Biochemist: How does a minibinder grip a surface where exposed leucines and alanines lie among charged side chains? That is the problem at this site on a type-4 uracil-DNA glycosylase from Acidimicrobiaceae.

The target is: MGLPELEALEAEVRACHACRLSAGRHQAVPGEGAAPAPLLVVGEGPGAREDELGRPFVGRSGQLLDALLADETGLDRSGLYIANTVKCRPPGNRTPRPDEVEACRGFLARQIHLVDPVVIVALGQSAAAWFLGPGARVGALRGQVLEWEGRALVVTYHPSAALRGGAAIVAALRSDLARASVALAERRR

The 66-residue starting binder is: DPEYEDMDDYSKEEIAEVFRHALSPKVKRAFASGDFSGFSEAQRRQLRALRADFRENGLLELILAN

In silico complex, binder last:
Amino acid sequence: MGLPELEALEAEVRACHACRLSAGRHQAVPGEGAAPAPLLVVGEGPGAREDELGRPFVGRSGQLLDALLADETGLDRSGLYIANTVKCRPPGNRTPRPDEVEACRGFLARQIHLVDPVVIVALGQSAAAWFLGPGARVGALRGQVLEWEGRALVVTYHPSAALRGGAAIVAALRSDLARASVALAERRR
Amino acid sequence: DPEYEDMDDYSKEEIAEVFRHALSPKVKRAFASGDFSGFSEAQRRQLRALRADFRENGLLELILAN
Repeated sequence: MGLPELEALEAEVRACHACRLSAGRHQAVPGEGAAPAPLLVVGEGPGAREDELGRPFVGRSGQLLDALLADETGLDRSGLYIANTVKCRPPGNRTPRPDEVEACRGFLARQIHLVDPVVIVALGQSAAAWFLGPGARVGALRGQVLEWEGRALVVTYHPSAALRGGAAIVAALRSDLARASVALAERRR
Repeated sequence: DPEYEDMDDYSKEEIAEVFRHALSPKVKRAFASGDFSGFSEAQRRQLRALRADFRENGLLELILAN
């Protein structure tokens, strides 16, 4: 979608074998969306559907995210960029290990530079830890707008948490995405 | 950790329950009628795509059930 440096990065991701996650994947999932884009959404890593289709957040949790983003920000995927902290599906959908995240770290860092967002939404513990370190806890960090490298950072639950947390988790996600939408409007002025 | 579980591993009934709670009454009415005139262009694109997928996969009726 127009930015050659991002296209080259995405090709590099698809060819990557830098950590053990490449052995079990069907394909790498670089990211998807506009670049530059005012909003970047960061999740943990690919699930089964993402692994098969090569696109981020295309399973059921992704559909929940899409519905909430449309409702609270008015954006669809053409107005934002979506990526994960790791680009390859961990075996059995386990949480990525620290060394796997570290091996993959450079890709997300370069995506942030190329997308150049004014607001970042971090979905879940792995994404929160990527930005704020291993001591970051979603429950303590959500409900506010943080600052990260000159950009707004909003931490919230991963949409998959709604499976077990139900209405309370959905309400938190909705509230945090609304907060991100306000921050976006303020920062684009 | 349920935050990192793949929702695609769960039954249609379990997934439908998540969306039944997550979708606003306005969205659910639009899903039932197919009429999205109360939404912006970007919202309509996204919501129509979701509705089509939910119908194709047998989730729409479950989500709209009370």

Structural biologist: Every structure here is predicted, and every change in binding is computed from those structures, not measured.

Biochemist: Binder Ala22 touches target Val170 and hydrogen-bonds through its backbone to Arg174. Binder Asp53 forms a salt bridge with target Arg60 and a hydrogen bond with Gln63. What do Ala22Trp and Asp53Trp do together?

Structural biologist: The mutant scores far below the starting sequence, and no reliable bound arrangement emerges. The bulky rings may not fit, but neither mutation can be blamed separately.

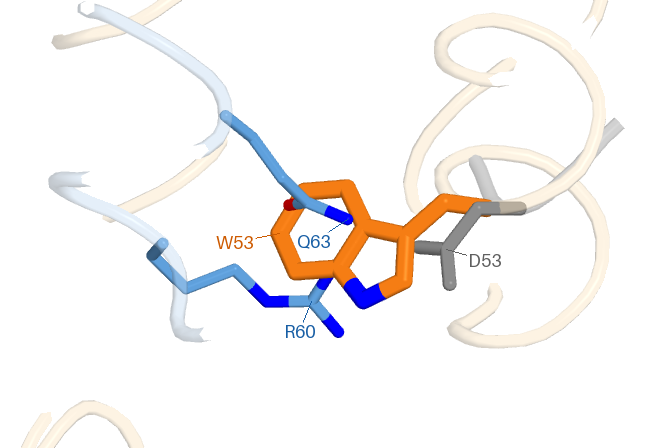
Asp53Trp overlaid on the earlier pose near target Arg60 and Gln63, with the old side chain gray, the new one orange and target residues blue. Only one of the repeated predictions is pictured each time, with dashes for its possible hydrogen bonds; only those that persist from model to model count as bonds in the text.

Biochemist: Val18, in the binder's first helix, rests against target Ala162 and Leu163. What about Val18Glu?

Structural biologist: It scores far below the parent sequence and cannot be placed with confidence. Burying a carboxylate against that nonpolar patch is probably costly.

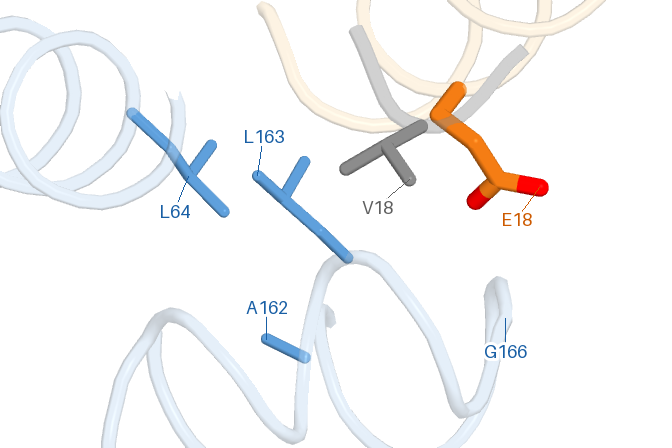
Val18Glu beside target Leu64, Ala162 and Leu163.

Biochemist: Tyr4, in the binder's opening loop, touches target Glu44 and hydrogen-bonds to the backbone of Gln125 and Ser126. And Tyr4Phe?

Structural biologist: That scores above the parent sequence and replaces it. Without the hydroxyl those hydrogen bonds go, and the ring lies against target Glu44 and Asn93. The contacts alone don't explain the gain.

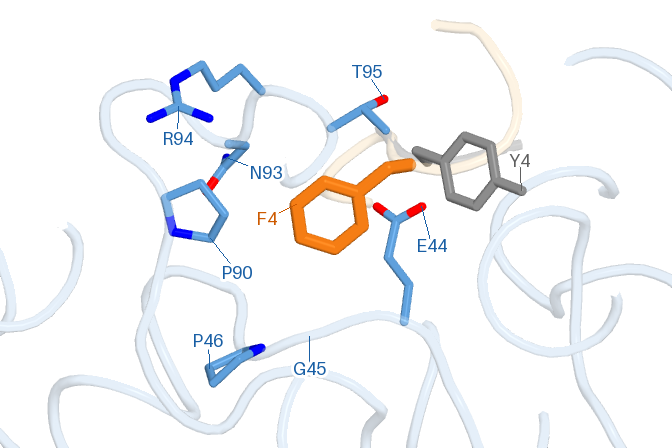
Tyr4Phe among target Glu44, Pro90, Asn93 and Arg94.

Biochemist: Arg45, in the binder's third helix, makes a salt bridge with target Asp76. How does Arg45Ile fare?

Structural biologist: It scores below the parent sequence. Isoleucine finds no lasting partner, presumably because it has neither the reach nor the charge to engage the aspartate.

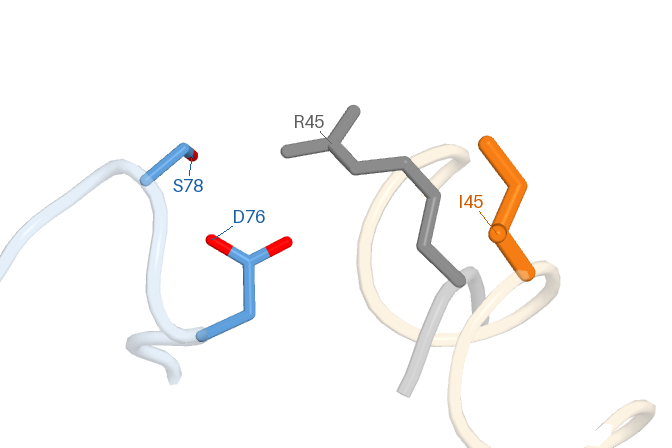
Arg45Ile with target Asp76 and Ser78.

Biochemist: Along that helix, Leu50 lies against target Gln63 and Ala67. What happens with Leu50Thr?

Structural biologist: The mutant scores below the parent sequence. Threonine keeps Gln63 but loses Ala67, and binder Gln46 slips off target Asp66 and Ala70. A shorter, more polar side chain probably covers this target helix less well.

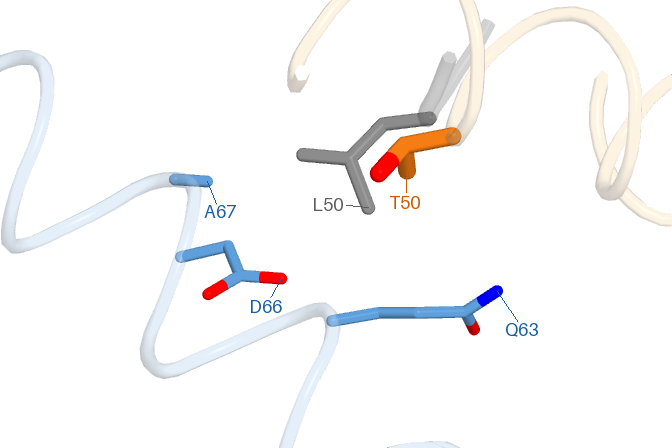
Leu50Thr facing target Gln63, Asp66 and Ala67.

Biochemist: Binder Asp53 pairs with target Arg60 and bonds to Gln63, while binder Asn57 only grazes Arg60. What of Asp53Asn with Asn57Ser?

Structural biologist: Together they score above the parent sequence, and both carry forward. Asn53 hydrogen-bonds to Arg60 and Gln63, Ser57 bonds to Arg60, and binder Phe54 now touches Gln63. This neutral network may more than repay the lost salt bridge, though I can't divide the credit.

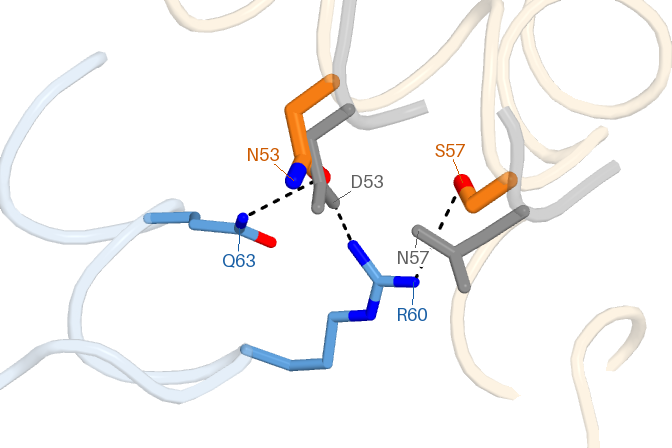
Asp53Asn and Asn57Ser with target Arg60 and Gln63.

Biochemist: Binder Phe4 now touches target Glu44, Gly45, Pro90, Asn93 and Arg94, and binder Gln46 meets target Asp66 and Ala70. Suppose Phe4Tyr comes with Gln46Phe?

Structural biologist: That pair scores far below the parent sequence. Tyr4 loses Pro90 and Arg94. Phe46 trades Ala70 for target Ala67, which binder Leu50 no longer touches. The ring may displace its neighbor, but this mutant alone cannot separate the two mutations.

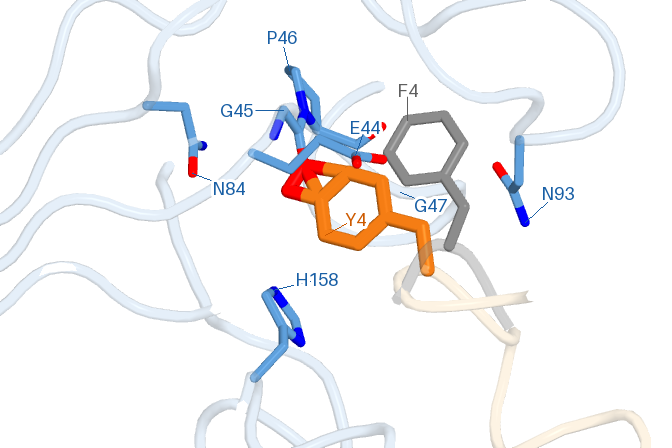
Phe4Tyr near target Glu44, Gly45 and Asn93.

Biochemist: Ser24, in a binder loop, hydrogen-bonds to target Asp71. Where does Ser24Lys score?

Structural biologist: Below the parent sequence. Lysine gains a salt bridge with target Glu72, but gives up Asp71 and lies against Arg174. Repulsion between the positive charges may outweigh the new pairing.

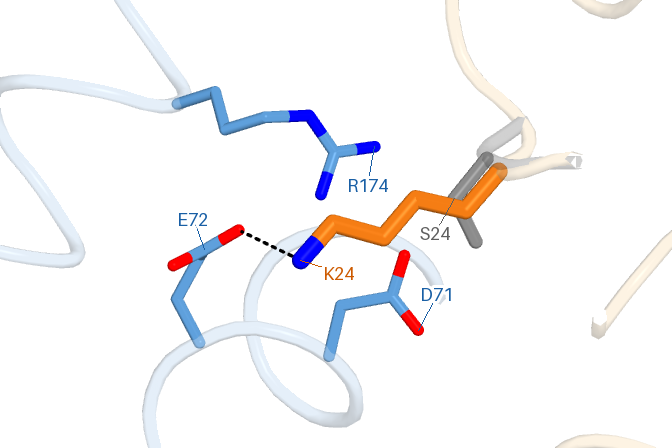
Ser24Lys with target Asp71, Glu72 and Arg174.

Biochemist: Back to binder Val18, on target Ala162 and Leu163. What does Val18Trp do?

Structural biologist: It scores far below the parent sequence. The indole keeps both partners and adds target Arg60, Ser61 and Leu64. However, binder Met7 loses target Ser61 and Ser160, and binder Asp6 loses its bond to target Ala48. Tryptophan seems to win its contacts by crowding out the opening loop.

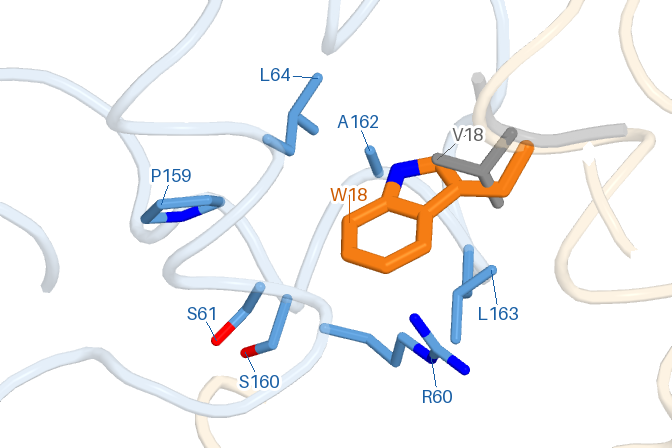
Val18Trp amid target Arg60, Ser61, Leu64, Ala162 and Leu163.

Biochemist: Binder Ser40, in a loop, skims target Gly74, and binder Ala42, in the third helix, brushes Gly74 and Asp76. How about Ser40Asp plus Ala42Ser?

Structural biologist: This mutant scores far below the parent sequence. Asp40 makes no stable contact, Ser42 hardly reaches Asp76, and binder Gln46 loses target Ala70. Added negative charge near Asp76 could contribute, but such small contact changes don't account for so large a drop.

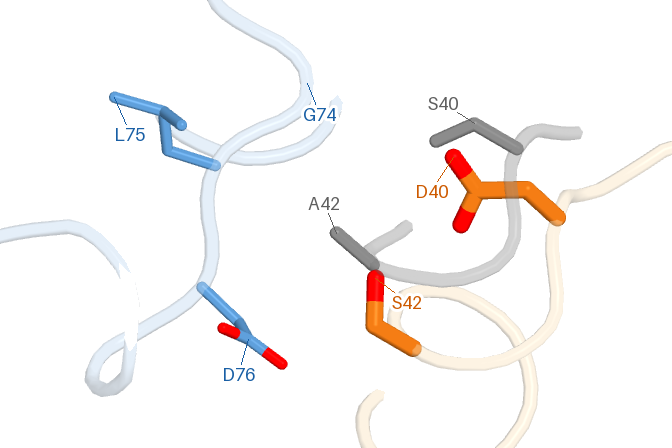
Ser40Asp and Ala42Ser near target Gly74, Leu75 and Asp76.

Biochemist: Binder Gln43 touches target Ala70 and Gly74, hydrogen-bonding to the alanine's backbone. And Gln43His?

Structural biologist: The score falls below that of the parent sequence. Histidine still touches Ala70 but loses the hydrogen bond and Gly74. Its ring probably cannot place a donor where the flexible glutamine does.

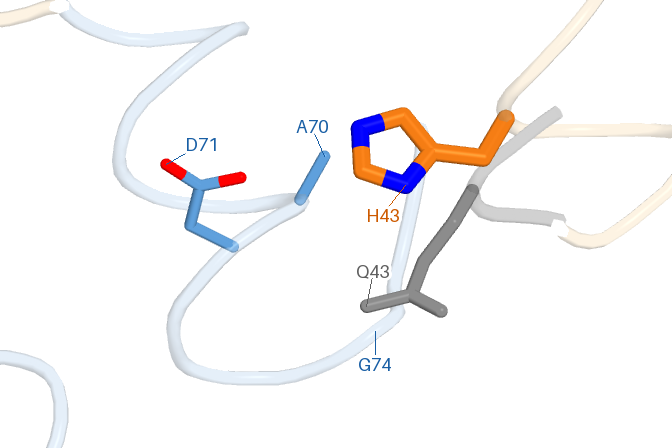
Gln43His beside target Ala70, Asp71 and Gly74.

Biochemist: Tyr10, in the binder's opening loop, leans on target Leu163 and hydrogen-bonds to Arg164. What follows from Tyr10Leu?

Structural biologist: It scores about level with the parent sequence, so tyrosine stays. Leucine keeps Leu163 and drops the hydrogen bond, while Arg164 switches its salt bridge from binder Glu5 to Asp9. The nonpolar contact may be what matters here.

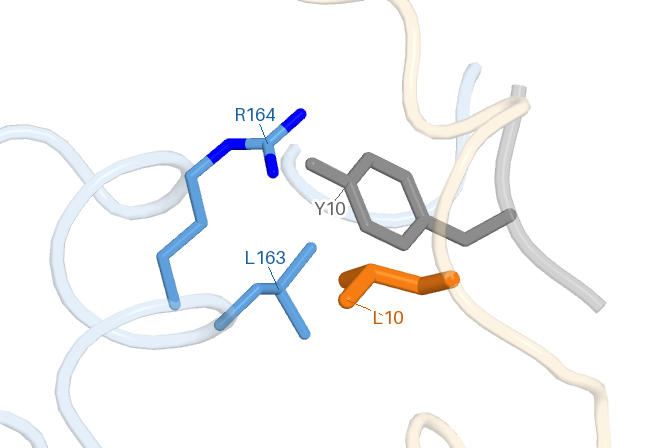
Tyr10Leu with target Leu163 and Arg164.

Biochemist: In the same loop, Asp6 hydrogen-bonds to the backbone of target Ala48. How does Asp6Pro compare?

Structural biologist: Proline scores below the parent sequence. It holds no persistent contact, and binder Met7 loses target Ser61 and Ser160. Removing the bond and restricting the backbone probably shifts the loop.

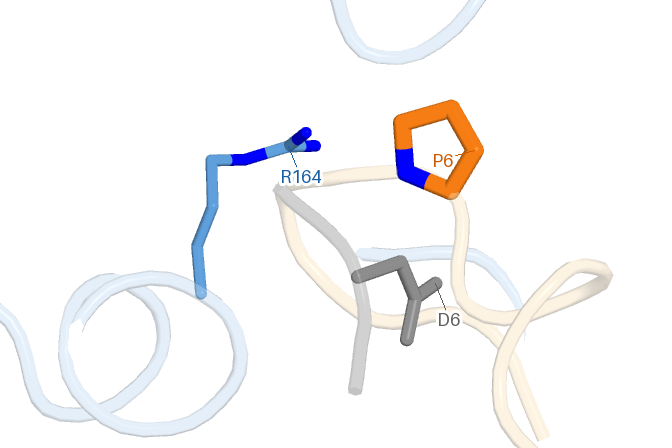
Asp6Pro with target Arg164, the old binder overlaid on the new pose.

Biochemist: What about Phe4Tyr alone, where the binder's ring touches target Glu44, Gly45, Pro90, Asn93 and Arg94?

Structural biologist: The score is essentially unchanged, and the parent sequence keeps phenylalanine. Tyrosine retains Glu44, Asn93 and Arg94. The hydroxyl seems to matter little in this background, which points to Gln46Phe as the main liability in the earlier pair.

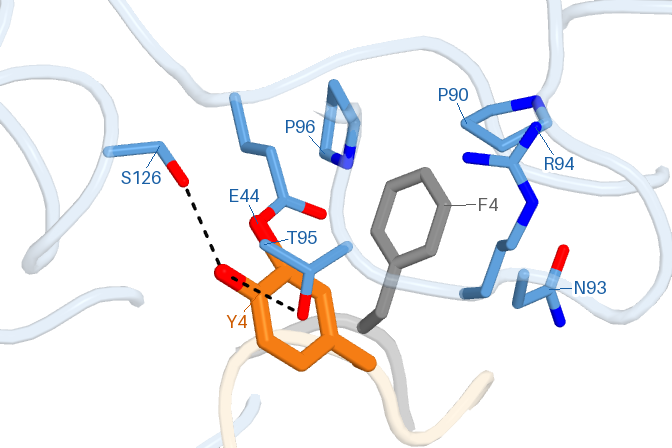
Phe4Tyr among target Glu44, Pro90, Asn93 and Arg94.

Biochemist: Binder Gln46 sits against target Asp66 and Ala70. What does Gln46Val give?

Structural biologist: A mutant that scores above the parent sequence and is kept. Valine holds both contacts and adds target Asp76. A compact nonpolar side chain probably fits here without intruding on binder Leu50, as phenylalanine appears to do.

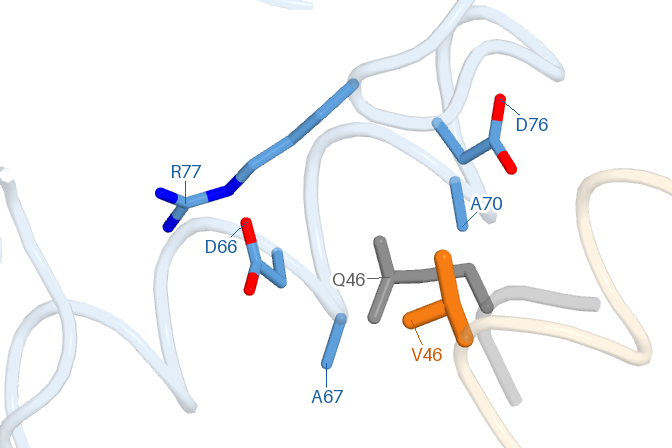
Gln46Val facing target Asp66, Ala70 and Asp76.

Biochemist: Which design is best overall?

Structural biologist: The one carrying Tyr4Phe, Gln46Val, Asp53Asn and Asn57Ser. It scores far above the start, with a confidently predicted interface.

Its sequence is: DPEFEDMDDYSKEEIAEVFRHALSPKVKRAFASGDFSGFSEAQRRVLRALRANFRESGLLELILAN

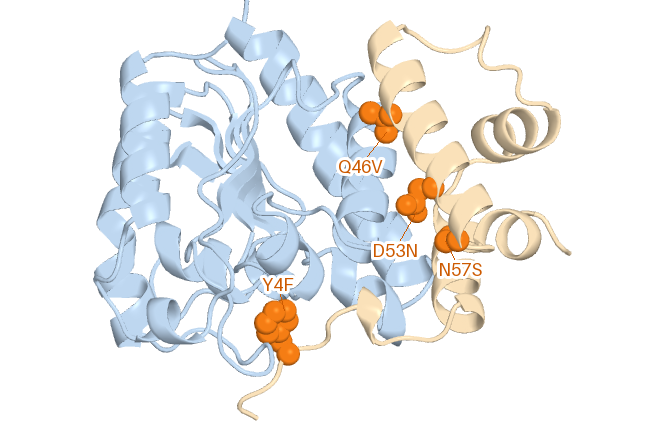
The whole final complex, with the target pale blue, the binder pale orange and side chains that differ from the start as orange spheres.

Biochemist: So what does this target want from a binder?

Structural biologist: The predictions favor modestly sized nonpolar side chains at the center: binder Val18 on target Ala162 and Leu163, and binder Val46 and Leu50 along the target helix from Gln63 to Ala70. Around them, they favor well-placed polar partners: Arg45 for target Asp76, Asn53 with Ser57 for target Arg60, and Asp6 and Gln43 for the target's backbone. Binder position 4 takes phenylalanine at least as well as tyrosine, and position 10 accepts tyrosine or leucine.

They disfavor charge or great bulk at binder position 18, threonine at 50, proline at 6, lysine at 24 beside target Arg174, and probably an aromatic ring at 46. Paired tryptophans at 22 and 53 also score poorly, as does Asp40 with Ser42. Extra contacts are not predicted to strengthen binding when they displace their neighbors.